Scientist: The target is a type II toxin-antitoxin system RelE/ParE family toxin from Bacteroidota, and the binder is a nanobody, numbered sequentially along its chain.
Target sequence: MEQADRYFNLILDEIEYLAEYPEHGEDYSQIKKEYFRSRIKSHFIFYKINSKIEGIEVIRILHQRMDLESRIYD
Starting nanobody: QVQLQESGGGLVQPGGSLRLSCAASGSVAGLIFMGWYRQPPGKQREWVATIFDRDLIFYADSVKGRFAISRDNAKNTVYLQMNDLKPEDTAVYYCNALRGRRKSWGQGTQVTVSS

A model of the two together, with the target as the first chain:
Amino acid sequence: MEQADRYFNLILDEIEYLAEYPEHGEDYSQIKKEYFRSRIKSHFIFYKINSKIEGIEVIRILHQRMDLESRIYD
Amino acid sequence: QVQLQESGGGLVQPGGSLRLSCAASGSVAGLIFMGWYRQPPGKQREWVATIFDRDLIFYADSVKGRFAISRDNAKNTVYLQMNDLKPEDTAVYYCNALRGRRKSWGQGTQVTVSS
Repeated sequence: MEQADRYFNLILDEIEYLAEYPEHGEDYSQIKKEYFRSRIKSHFIFYKINSKIEGIEVIRILHQRMDLESRIYD
Repeated sequence: QVQLQESGGGLVQPGGSLRLSCAASGSVAGLIFMGWYRQPPGKQREWVATIFDRDLIFYADSVKGRFAISRDNAKNTVYLQMNDLKPEDTAVYYCNALRGRRKSWGQGTQVTVSS
């Protein structure tokens, strides 16, 4: 009953953490300029830092077995 | 600080529809996401749907295909259109938002699905 909700709650909790500590994600800029990513469970959260508002912008949340490079450009 | 106000709850028969609204006010610059949770009677609060600033949308499996989340950026308001309602959808529905480093919750609106 709670496992699907707990799984996505972990993703949301990671996003809350990254909003507080945006630099703790992996610098992904060599592949896509200004991107960061963080892995949680079997997913990657791709985001950019917006220093003007001291926050982040979540771009994509993708399963780790996907071709991440080609899907970021969609 | 973001203040959230839900509205649109009520009593509806199975198969019916309701549309919930959540208006965000106060310091709304930097909103990362808004979304909905619900707390069924005697159960823990459970996630329902989330919408991010770039219109990335995610739904819990139990509501996918029946509920639709949307937003009006000019009004800083998020909507939850609930169709084909079932008795198990009975709950207090809470809006939440993440702005910068702070998560905010509304006070909740009751949805009751009963014949």
All the structures and binding effects discussed here are computed by a prediction model; none has been measured in a laboratory. Step 1 edits the starting design, the first incumbent: Leu56 to Ala in CDR2 and Leu98 to Asn in CDR3. How does it fare?

Colleague: It is predicted to bind worse, so the incumbent stays. Binder Leu56 only grazes the target's strand residues Val58 to Ile61, and Ala56 loses even that. Leu98 packs against helix residues Ile15 and Glu16; Asn98 keeps only a hydrogen bond to Glu16. A likely reason is that small or polar side chains give up greasy contact, though the two edits aren't separated.

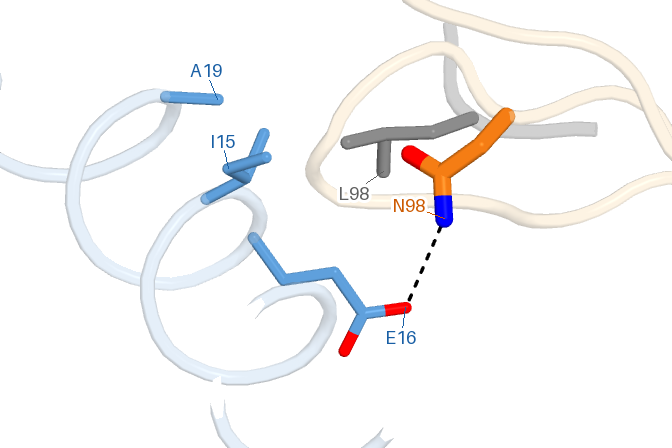
Leu98 to Asn in the binder, old side chain gray and new one orange, with the target's Ile15, Glu16 and Ala19 in blue. Each close-up shows one of several predicted models, with close polar atoms joined by dashes; some don't hold up in repeat predictions, and the text doesn't count them.

Scientist: Step 2 has Ile32 to Trp in CDR1 and Arg54 to Phe in CDR2. What happens?

Colleague: Predicted binding is reduced, and the edits are dropped. Arg54 forms a salt bridge with target Glu57, which Phe54, being uncharged, cannot replace. Ile32 packs on target Ile56, while Trp32 sits on Val58. The whole pose shifts: binder Asp53 gains a salt bridge with target Arg60, but Tyr37 loses its hydrogen bond to Asn9 and Trp47 its packing on Phe8.

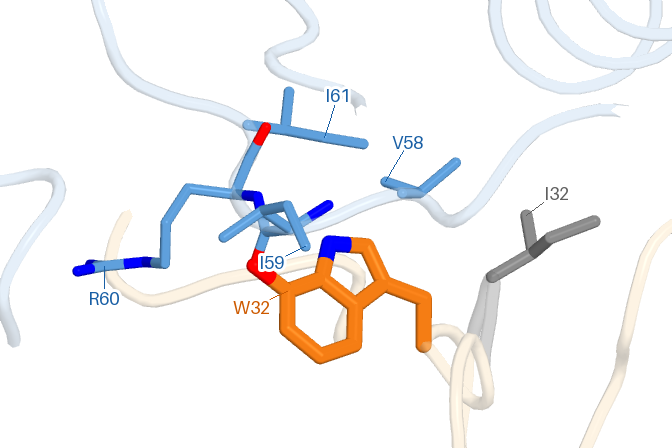
Ile32 to Trp, with the old binder laid onto the new pose and the target's Val58, Ile59, Arg60 and Ile61 drawn.

Scientist: Step 3 combines Ile32 to Pro, Arg54 to Tyr and, in CDR3, Arg101 to Ser. Where does that land?

Colleague: It ranks far lower by the model, and the incumbent stands. The prediction no longer settles on a binding pose, so there are no new contacts to read. At stake were Ile32 on target Ile56, the Arg54 salt bridge, and Arg101 against helix residue Glu20. Small, uncharged Ser101 probably suits that acidic neighbor less well, but the blame can't be divided.

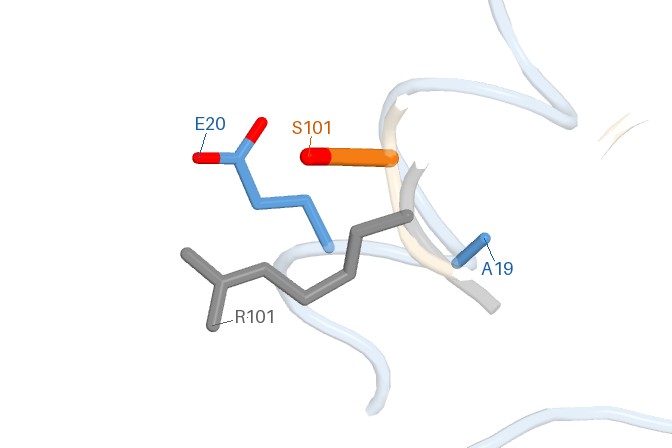
Arg101 to Ser, with the variant laid onto the earlier design's pose and the target's Ala19 and Glu20 drawn.

Scientist: Step 4 tries Phe33 to Leu in CDR1, with Arg54 to Tyr and Phe58 to Ile in CDR2. Does the ranking move?

Colleague: Predicted binding is essentially unchanged, so nothing is carried forward. Leu33 touches target Leu12 and Ile15 more lightly than Phe33 did, and Ile58 keeps Phe8 but loses Ile61. Tyr54 trades the salt bridge for packing on Ile59. Meanwhile binder Trp47 and Thr50 gain contact with Leu12, and Leu56 with Ile61. These gains may offset the losses.

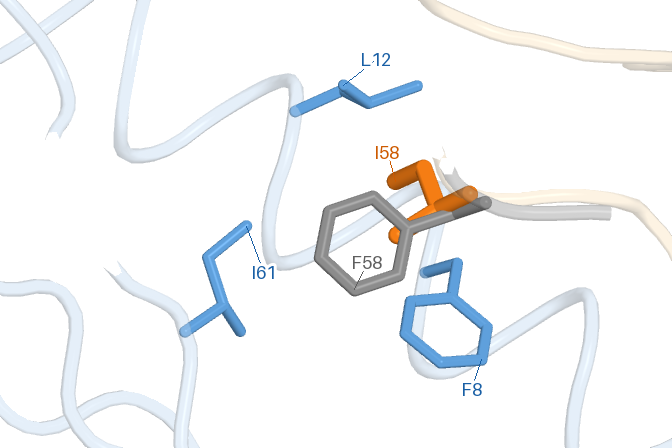
Phe58 to Ile in the binder, beside the target's Phe8, Leu12 and Ile61.

Scientist: Step 5 has Ile32 to Leu in CDR1 and Gly100 to Tyr in CDR3. And the result?

Colleague: By the model it is much less likely to bind, and the incumbent holds. Again no reliable pose emerges. Ile32 had packed on target Ile56, and Gly100 had lain lightly against Ala19 and Glu54. Leu is close to Ile in size, so the bulky Tyr100 may be the greater disturbance, but no contacts confirm it.

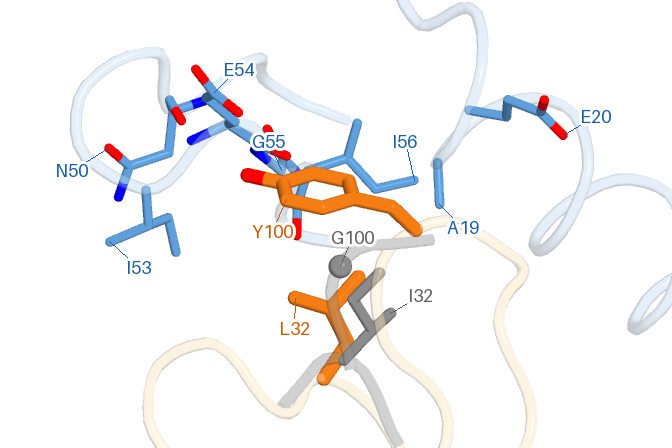
Ile32 to Leu and Gly100 to Tyr, with the variant laid onto the earlier design's pose near the target's Ala19, Glu20, Asn50 and Ile53 to Ile56.

Scientist: Step 6 makes Leu31 to Ile and Phe33 to Tyr in CDR1, plus Gly100 to Arg in CDR3. What does the model say?

Colleague: It is predicted to bind better, and all three edits enter the incumbent. Arg100 forms a salt bridge with target Glu54, packs on it, and hydrogen-bonds to the backbone of loop residue Ile53. Tyr33 keeps the packing on Leu12 and Ile15, and position 31 touches nothing steadily before or after. The opposite charges at Arg100 and Glu54 are the likeliest source of the gain, though the edits came together.

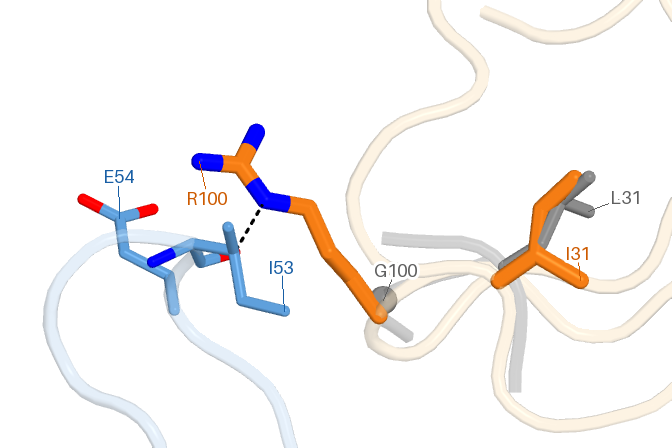
Gly100 to Arg and Leu31 to Ile in the binder, with the target's Ile53 and Glu54.

Scientist: Step 7 changes two CDR2 aromatics, Phe52 to Leu and Phe58 to Leu. How does it compare?

Colleague: It ranks lower than the incumbent, which remains. Phe52 packs on target Ile15, Val58 and Ile61; Leu52 keeps only Val58. Phe58 spans Phe8 and Ile61; Leu58 keeps only Phe8. The smaller side chains probably cover less of this greasy surface. Tyr37's hydrogen bond to Asn9 also goes, and new contacts from Thr50 and Arg54 don't make up for it in the ranking.

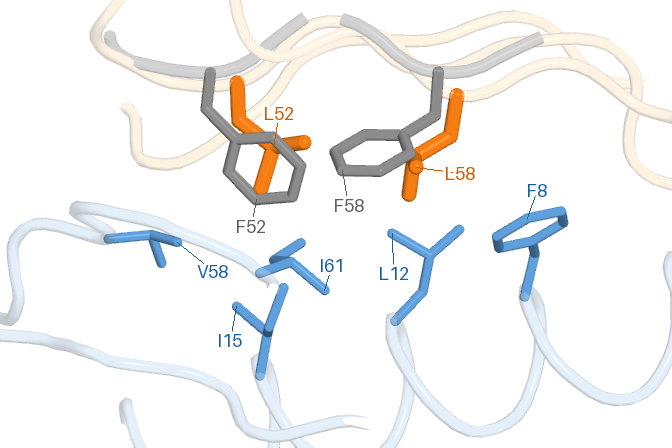
Phe52 to Leu and Phe58 to Leu, facing the target's Phe8, Leu12, Ile15, Val58 and Ile61.

Scientist: Step 8 is Tyr33 to Leu, Phe58 to Leu and Arg100 to Tyr. What then?

Colleague: Predicted binding is sharply reduced; the incumbent is kept. The model finds no dependable pose. Tyr100 cannot carry the positive charge that Arg100 sets against target Glu54, which is one plausible cause. The packing of Tyr33 on Leu12 and Ile15, and of Phe58 on Phe8 and Ile61, is also put at risk.

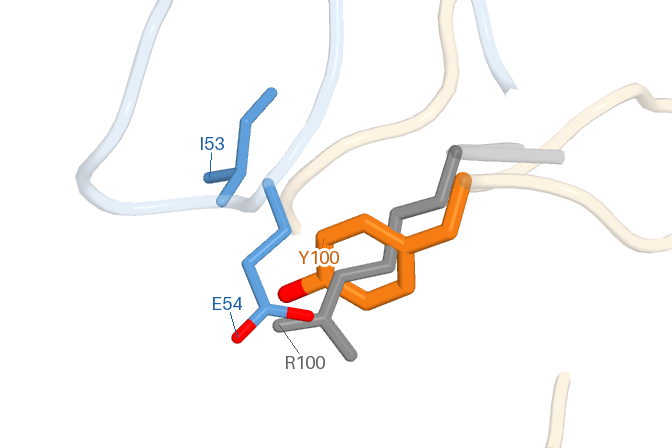
Arg100 to Tyr in the binder, near the target's Ile53 and Glu54.

Scientist: Step 9 stays in CDR1, with Gly30 to Pro and Tyr33 to Gly. Its ranking?

Colleague: Far lower, by the model, so neither edit is kept. No trustworthy pose remains. Gly30 only brushes target Ile53, but Tyr33 packs on Leu12 and Ile15, and Gly33 has no side chain to do so. That loss probably matters, while the share due to Pro30 is unknown.

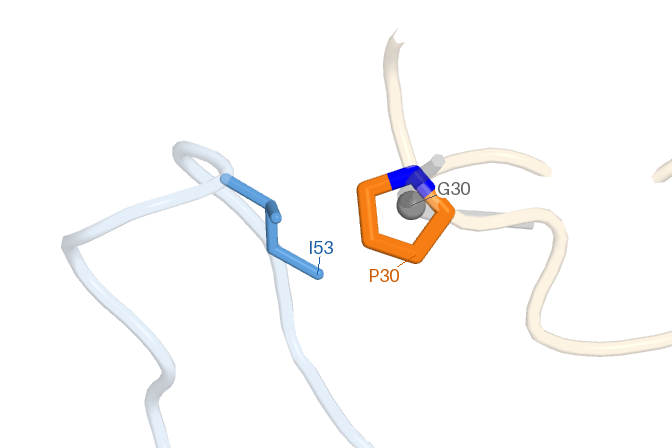
Gly30 to Pro, with the variant laid onto the earlier design's pose beside the target's Ile53.

Scientist: Step 10 puts Phe at both Ile32 and Tyr33, and changes Arg101 to Val. Does it hold up?

Colleague: It is predicted to bind much worse, and the incumbent stays. The pose is lost to the model. Phe33 was present in the starting design, so it is not incompatible in itself. Val101 lacks the charge Arg101 holds near target Glu20, and Phe32 is bulkier than the Ile that packs on Ile56; either could contribute.

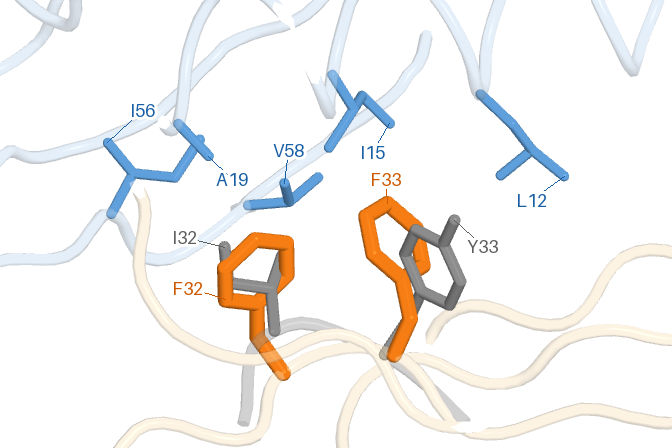
Ile32 to Phe and Tyr33 to Phe, with the variant laid onto the earlier design's pose and the target's Leu12, Ile15, Ala19, Ile56 and Val58 drawn.

Scientist: Step 11 has Tyr33 to Glu, with Thr50 to Leu and Phe52 to Glu in CDR2. What is the verdict?

Colleague: By the model it is far less likely to bind, so the incumbent is unchanged. No pose can be relied on. Tyr33 and Phe52 both pack on greasy target residues, among them Ile15, and a negatively charged Glu is a poor match there. Thr50 had only light contact with Phe8 and Leu12, so the role of Leu50 is unclear.

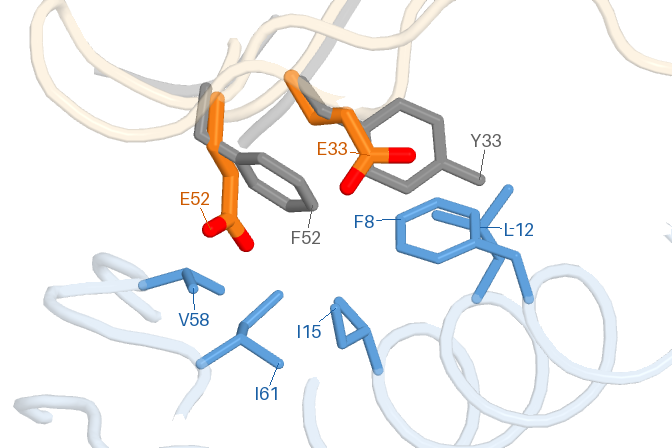
Phe52 to Glu and Tyr33 to Glu, with the variant laid onto the earlier design's pose near the target's Phe8, Leu12, Ile15, Val58 and Ile61.

Scientist: Step 12 pairs Ile32 to Ala with Leu56 to Phe. Better, worse or level?

Colleague: Much worse in predicted binding, and both edits are discarded. The model gives no firm pose. Ala32 is smaller than the Ile that packs on target Ile56, which may cost contact. Leu56 packs on strand residue Arg60 in the incumbent; whether Phe56 could do the same isn't shown.

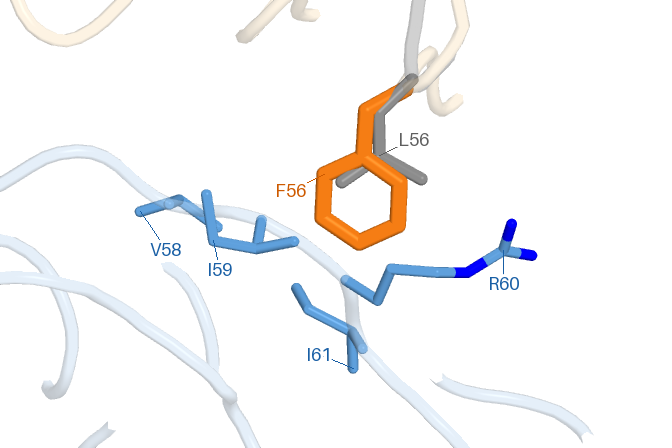
Leu56 to Phe in the binder, with the target's Val58, Ile59, Arg60 and Ile61.

Scientist: Step 13 is Tyr33 to Phe, Arg54 to Met and Leu98 to Ile. What changes?

Colleague: It ranks far lower, by the model, and the incumbent survives. The nanobody is placed differently: Phe33 now packs on target Ile11 and Leu12, and Ile98 on Phe8 and Leu12 instead of Ile15 and Glu16. Arg54 had sat near the like-charged Lys48, yet removing that charge brings no predicted gain, and Met54 makes no steady contact. The contacts don't show which edit moves the pose.

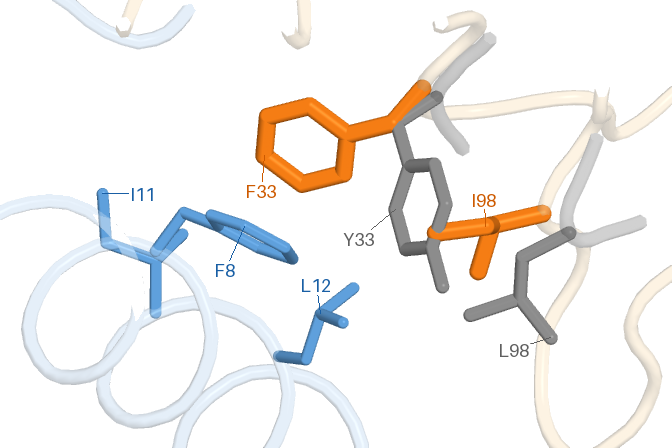
Tyr33 to Phe and Leu98 to Ile, with the old binder laid onto the new pose and the target's Phe8, Ile11 and Leu12 drawn.

Scientist: Step 14 takes Leu56 to Met and Arg101 to Tyr. Any effect?

Colleague: Predicted binding stays about level, so the incumbent is retained. Met56 still packs on target Arg60 and adds Val58 and Ile59. Tyr101 still packs on Glu20 and adds Ala19. Both replacements are large enough to preserve the contacts, which fits the flat result.

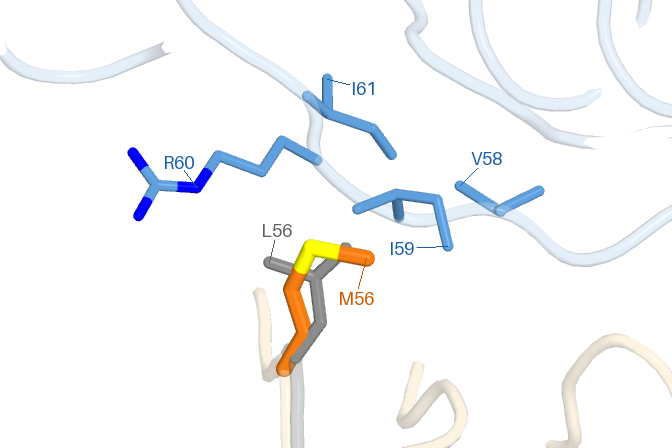
Leu56 to Met in the binder, along the target's Val58, Ile59, Arg60 and Ile61.

Scientist: Step 15 edits neighbors in CDR2, Asp55 to Gly and Leu56 to Glu. And here?

Colleague: The model ranks it higher, and both edits join the incumbent. Glu56 keeps the packing on target Arg60, adds a salt bridge with it, and hydrogen-bonds to the backbone of Ile61. Position 55 has no steady contact either way. Opposite charges at Glu56 and Arg60 probably help, though Gly55 isn't tested alone.

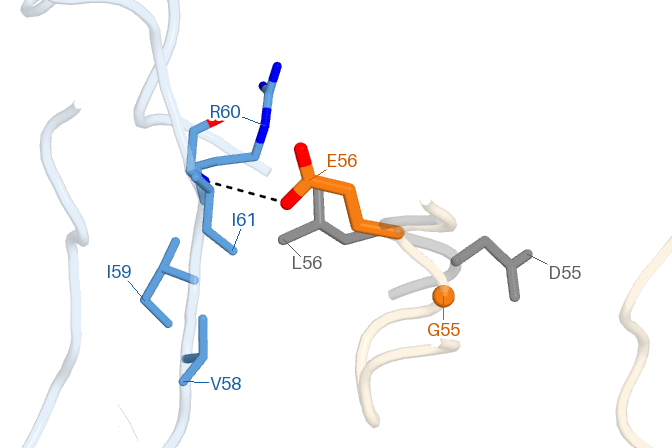
Leu56 to Glu and Asp55 to Gly, with the target's Val58, Ile59, Arg60 and Ile61.

Scientist: Step 16 makes close swaps: Phe52 to Tyr, Glu56 to Gln and Arg100 to Lys. How do they do?

Colleague: They are predicted to bind far worse, and the incumbent stays. Tyr52 keeps all of Phe52's packing. Gln56 holds the hydrogen bond to the Ile61 backbone but, being neutral, loses the salt bridge with target Arg60. Lys100 keeps its salt bridge with Glu54 but loses the hydrogen bond to the Ile53 backbone. These losses point the right way, yet they hardly explain so large a drop.

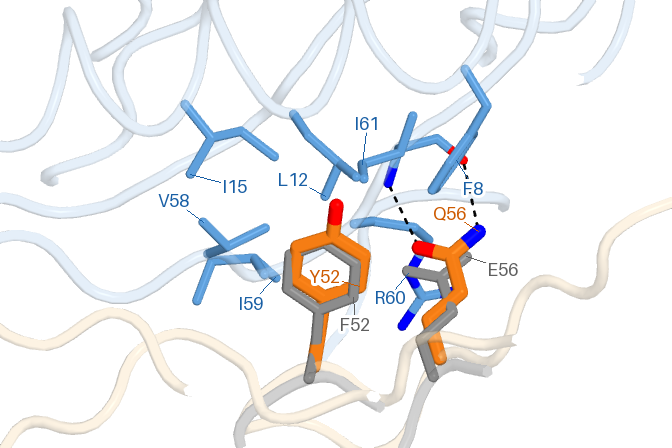
Phe52 to Tyr and Glu56 to Gln, near the target's Phe8, Leu12, Ile15 and Val58 to Ile61.

Scientist: Step 17 goes to CDR1, with Val28 to Thr, Ala29 to Leu and Met34 to Arg. What is the outcome?

Colleague: Predicted binding is improved, and the three edits are carried forward. Leu29 now packs on target Ile53, where Ala29 had no steady contact; a larger greasy side chain plausibly explains that. Positions 28 and 34 don't touch the target before or after, so any contribution from them isn't visible in the contacts.

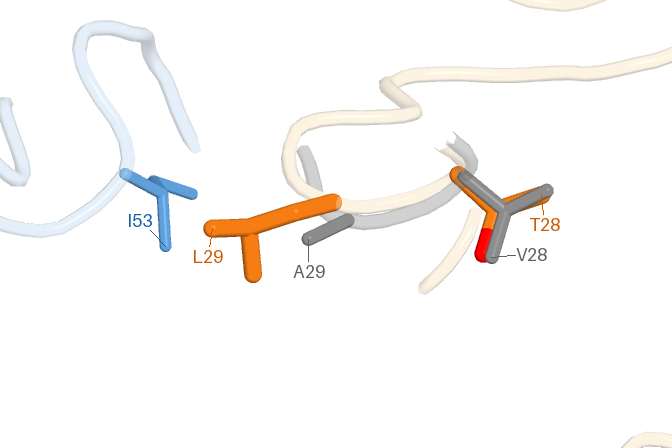
Ala29 to Leu and Val28 to Thr in the binder, beside the target's Ile53.

Scientist: Step 18 tries Tyr33 to Arg, Phe52 to Met and Arg101 to His. Where does it rank?

Colleague: Far below the incumbent, by the model, so nothing changes. The pose can't be trusted. Arg33 would put a charge where Tyr33 packs on target Leu12 and Ile15, a likely mismatch. Phe52's packing and Arg101's contact with Glu20 are disturbed in the same step, so the cause stays open.

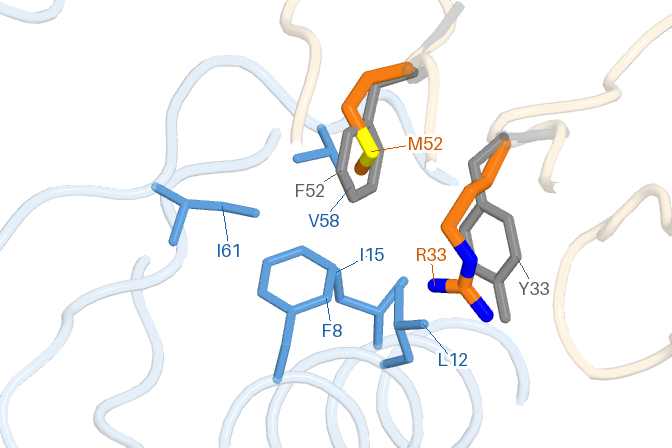
Phe52 to Met and Tyr33 to Arg, with the variant laid onto the earlier design's pose near the target's Phe8, Leu12, Ile15, Val58 and Ile61.

Scientist: Step 19 has Leu29 to Ile, Phe52 to Ile and Glu56 to Trp. How does that turn out?

Colleague: It is predicted to bind worse, and the incumbent is kept. Ile29 still packs on target Ile53. Ile52 holds Val58 and Ile61 but drops Ile15. Trp56 packs on Arg60 and hydrogen-bonds to the Ile59 backbone, but without a negative charge it loses the salt bridge, a probable part of the cost.

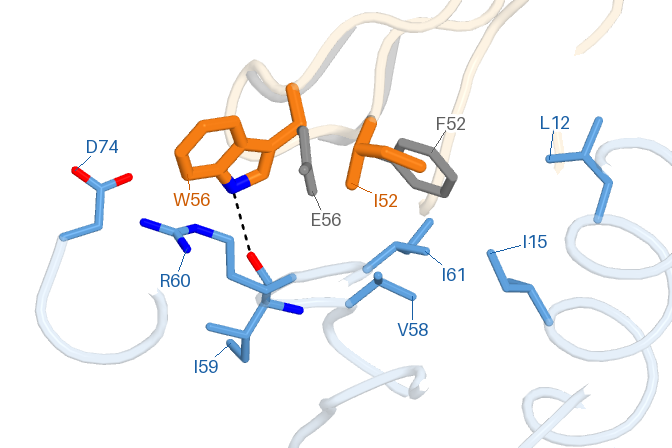
Phe52 to Ile and Glu56 to Trp, with the target's Leu12, Ile15, Val58 to Ile61 and Asp74.

Scientist: Which design ends up best, and what does this target want from a binder?

Colleague: The best is the incumbent from step 17, which is predicted to bind far better than the starting design.
Final nanobody: QVQLQESGGGLVQPGGSLRLSCAASGSTLGIIYRGWYRQPPGKQREWVATIFDRGEIFYADSVKGRFAISRDNAKNTVYLQMNDLKPEDTAVYYCNALRRRRKSWGQGTQVTVSS

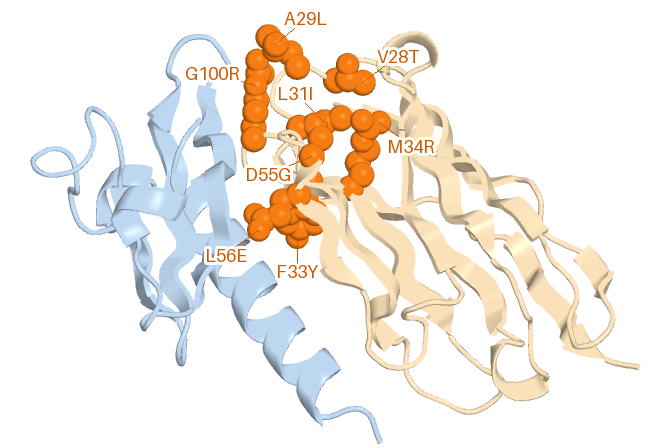
The whole final complex, target pale blue and binder pale orange, with the side chains that differ from the start as orange spheres.

Colleague: The predictions favor a greasy center ringed by matched charges. At the center, binder Phe52 and Phe58 cover the target's Phe8, Ile15, Val58 and Ile61. Every replacement tried at 52 came in a losing step, even Tyr, which kept the packing. Position 58 is less strict: Leu appeared only in losing steps, but Ile in a level one. Position 33 favors an aromatic, Phe or Tyr, over Gly or a charge, although Leu was tolerated once. Ile32 and Leu98 are best left alone, since every step that changed either lost, always alongside other edits. Leu29 adds useful packing on target Ile53.

Scientist: And the charges?

Colleague: Arg100 suits target Glu54, and Glu56 suits Arg60; both arrived in improving steps, and neutral replacements for them came only in losing ones. Arg101 lies against Glu20, where Tyr held level but Ser, Val and His came in steps that fell far. Lys103 pairs with Glu16 and was never varied. Position 54 is unsettled: Arg changes partners between poses, and Tyr was level once. So the predictions favor keeping the large greasy side chains in the center, placing positive charge by Glu54 and negative charge by Arg60, and avoiding charges or very small side chains in the greasy patch.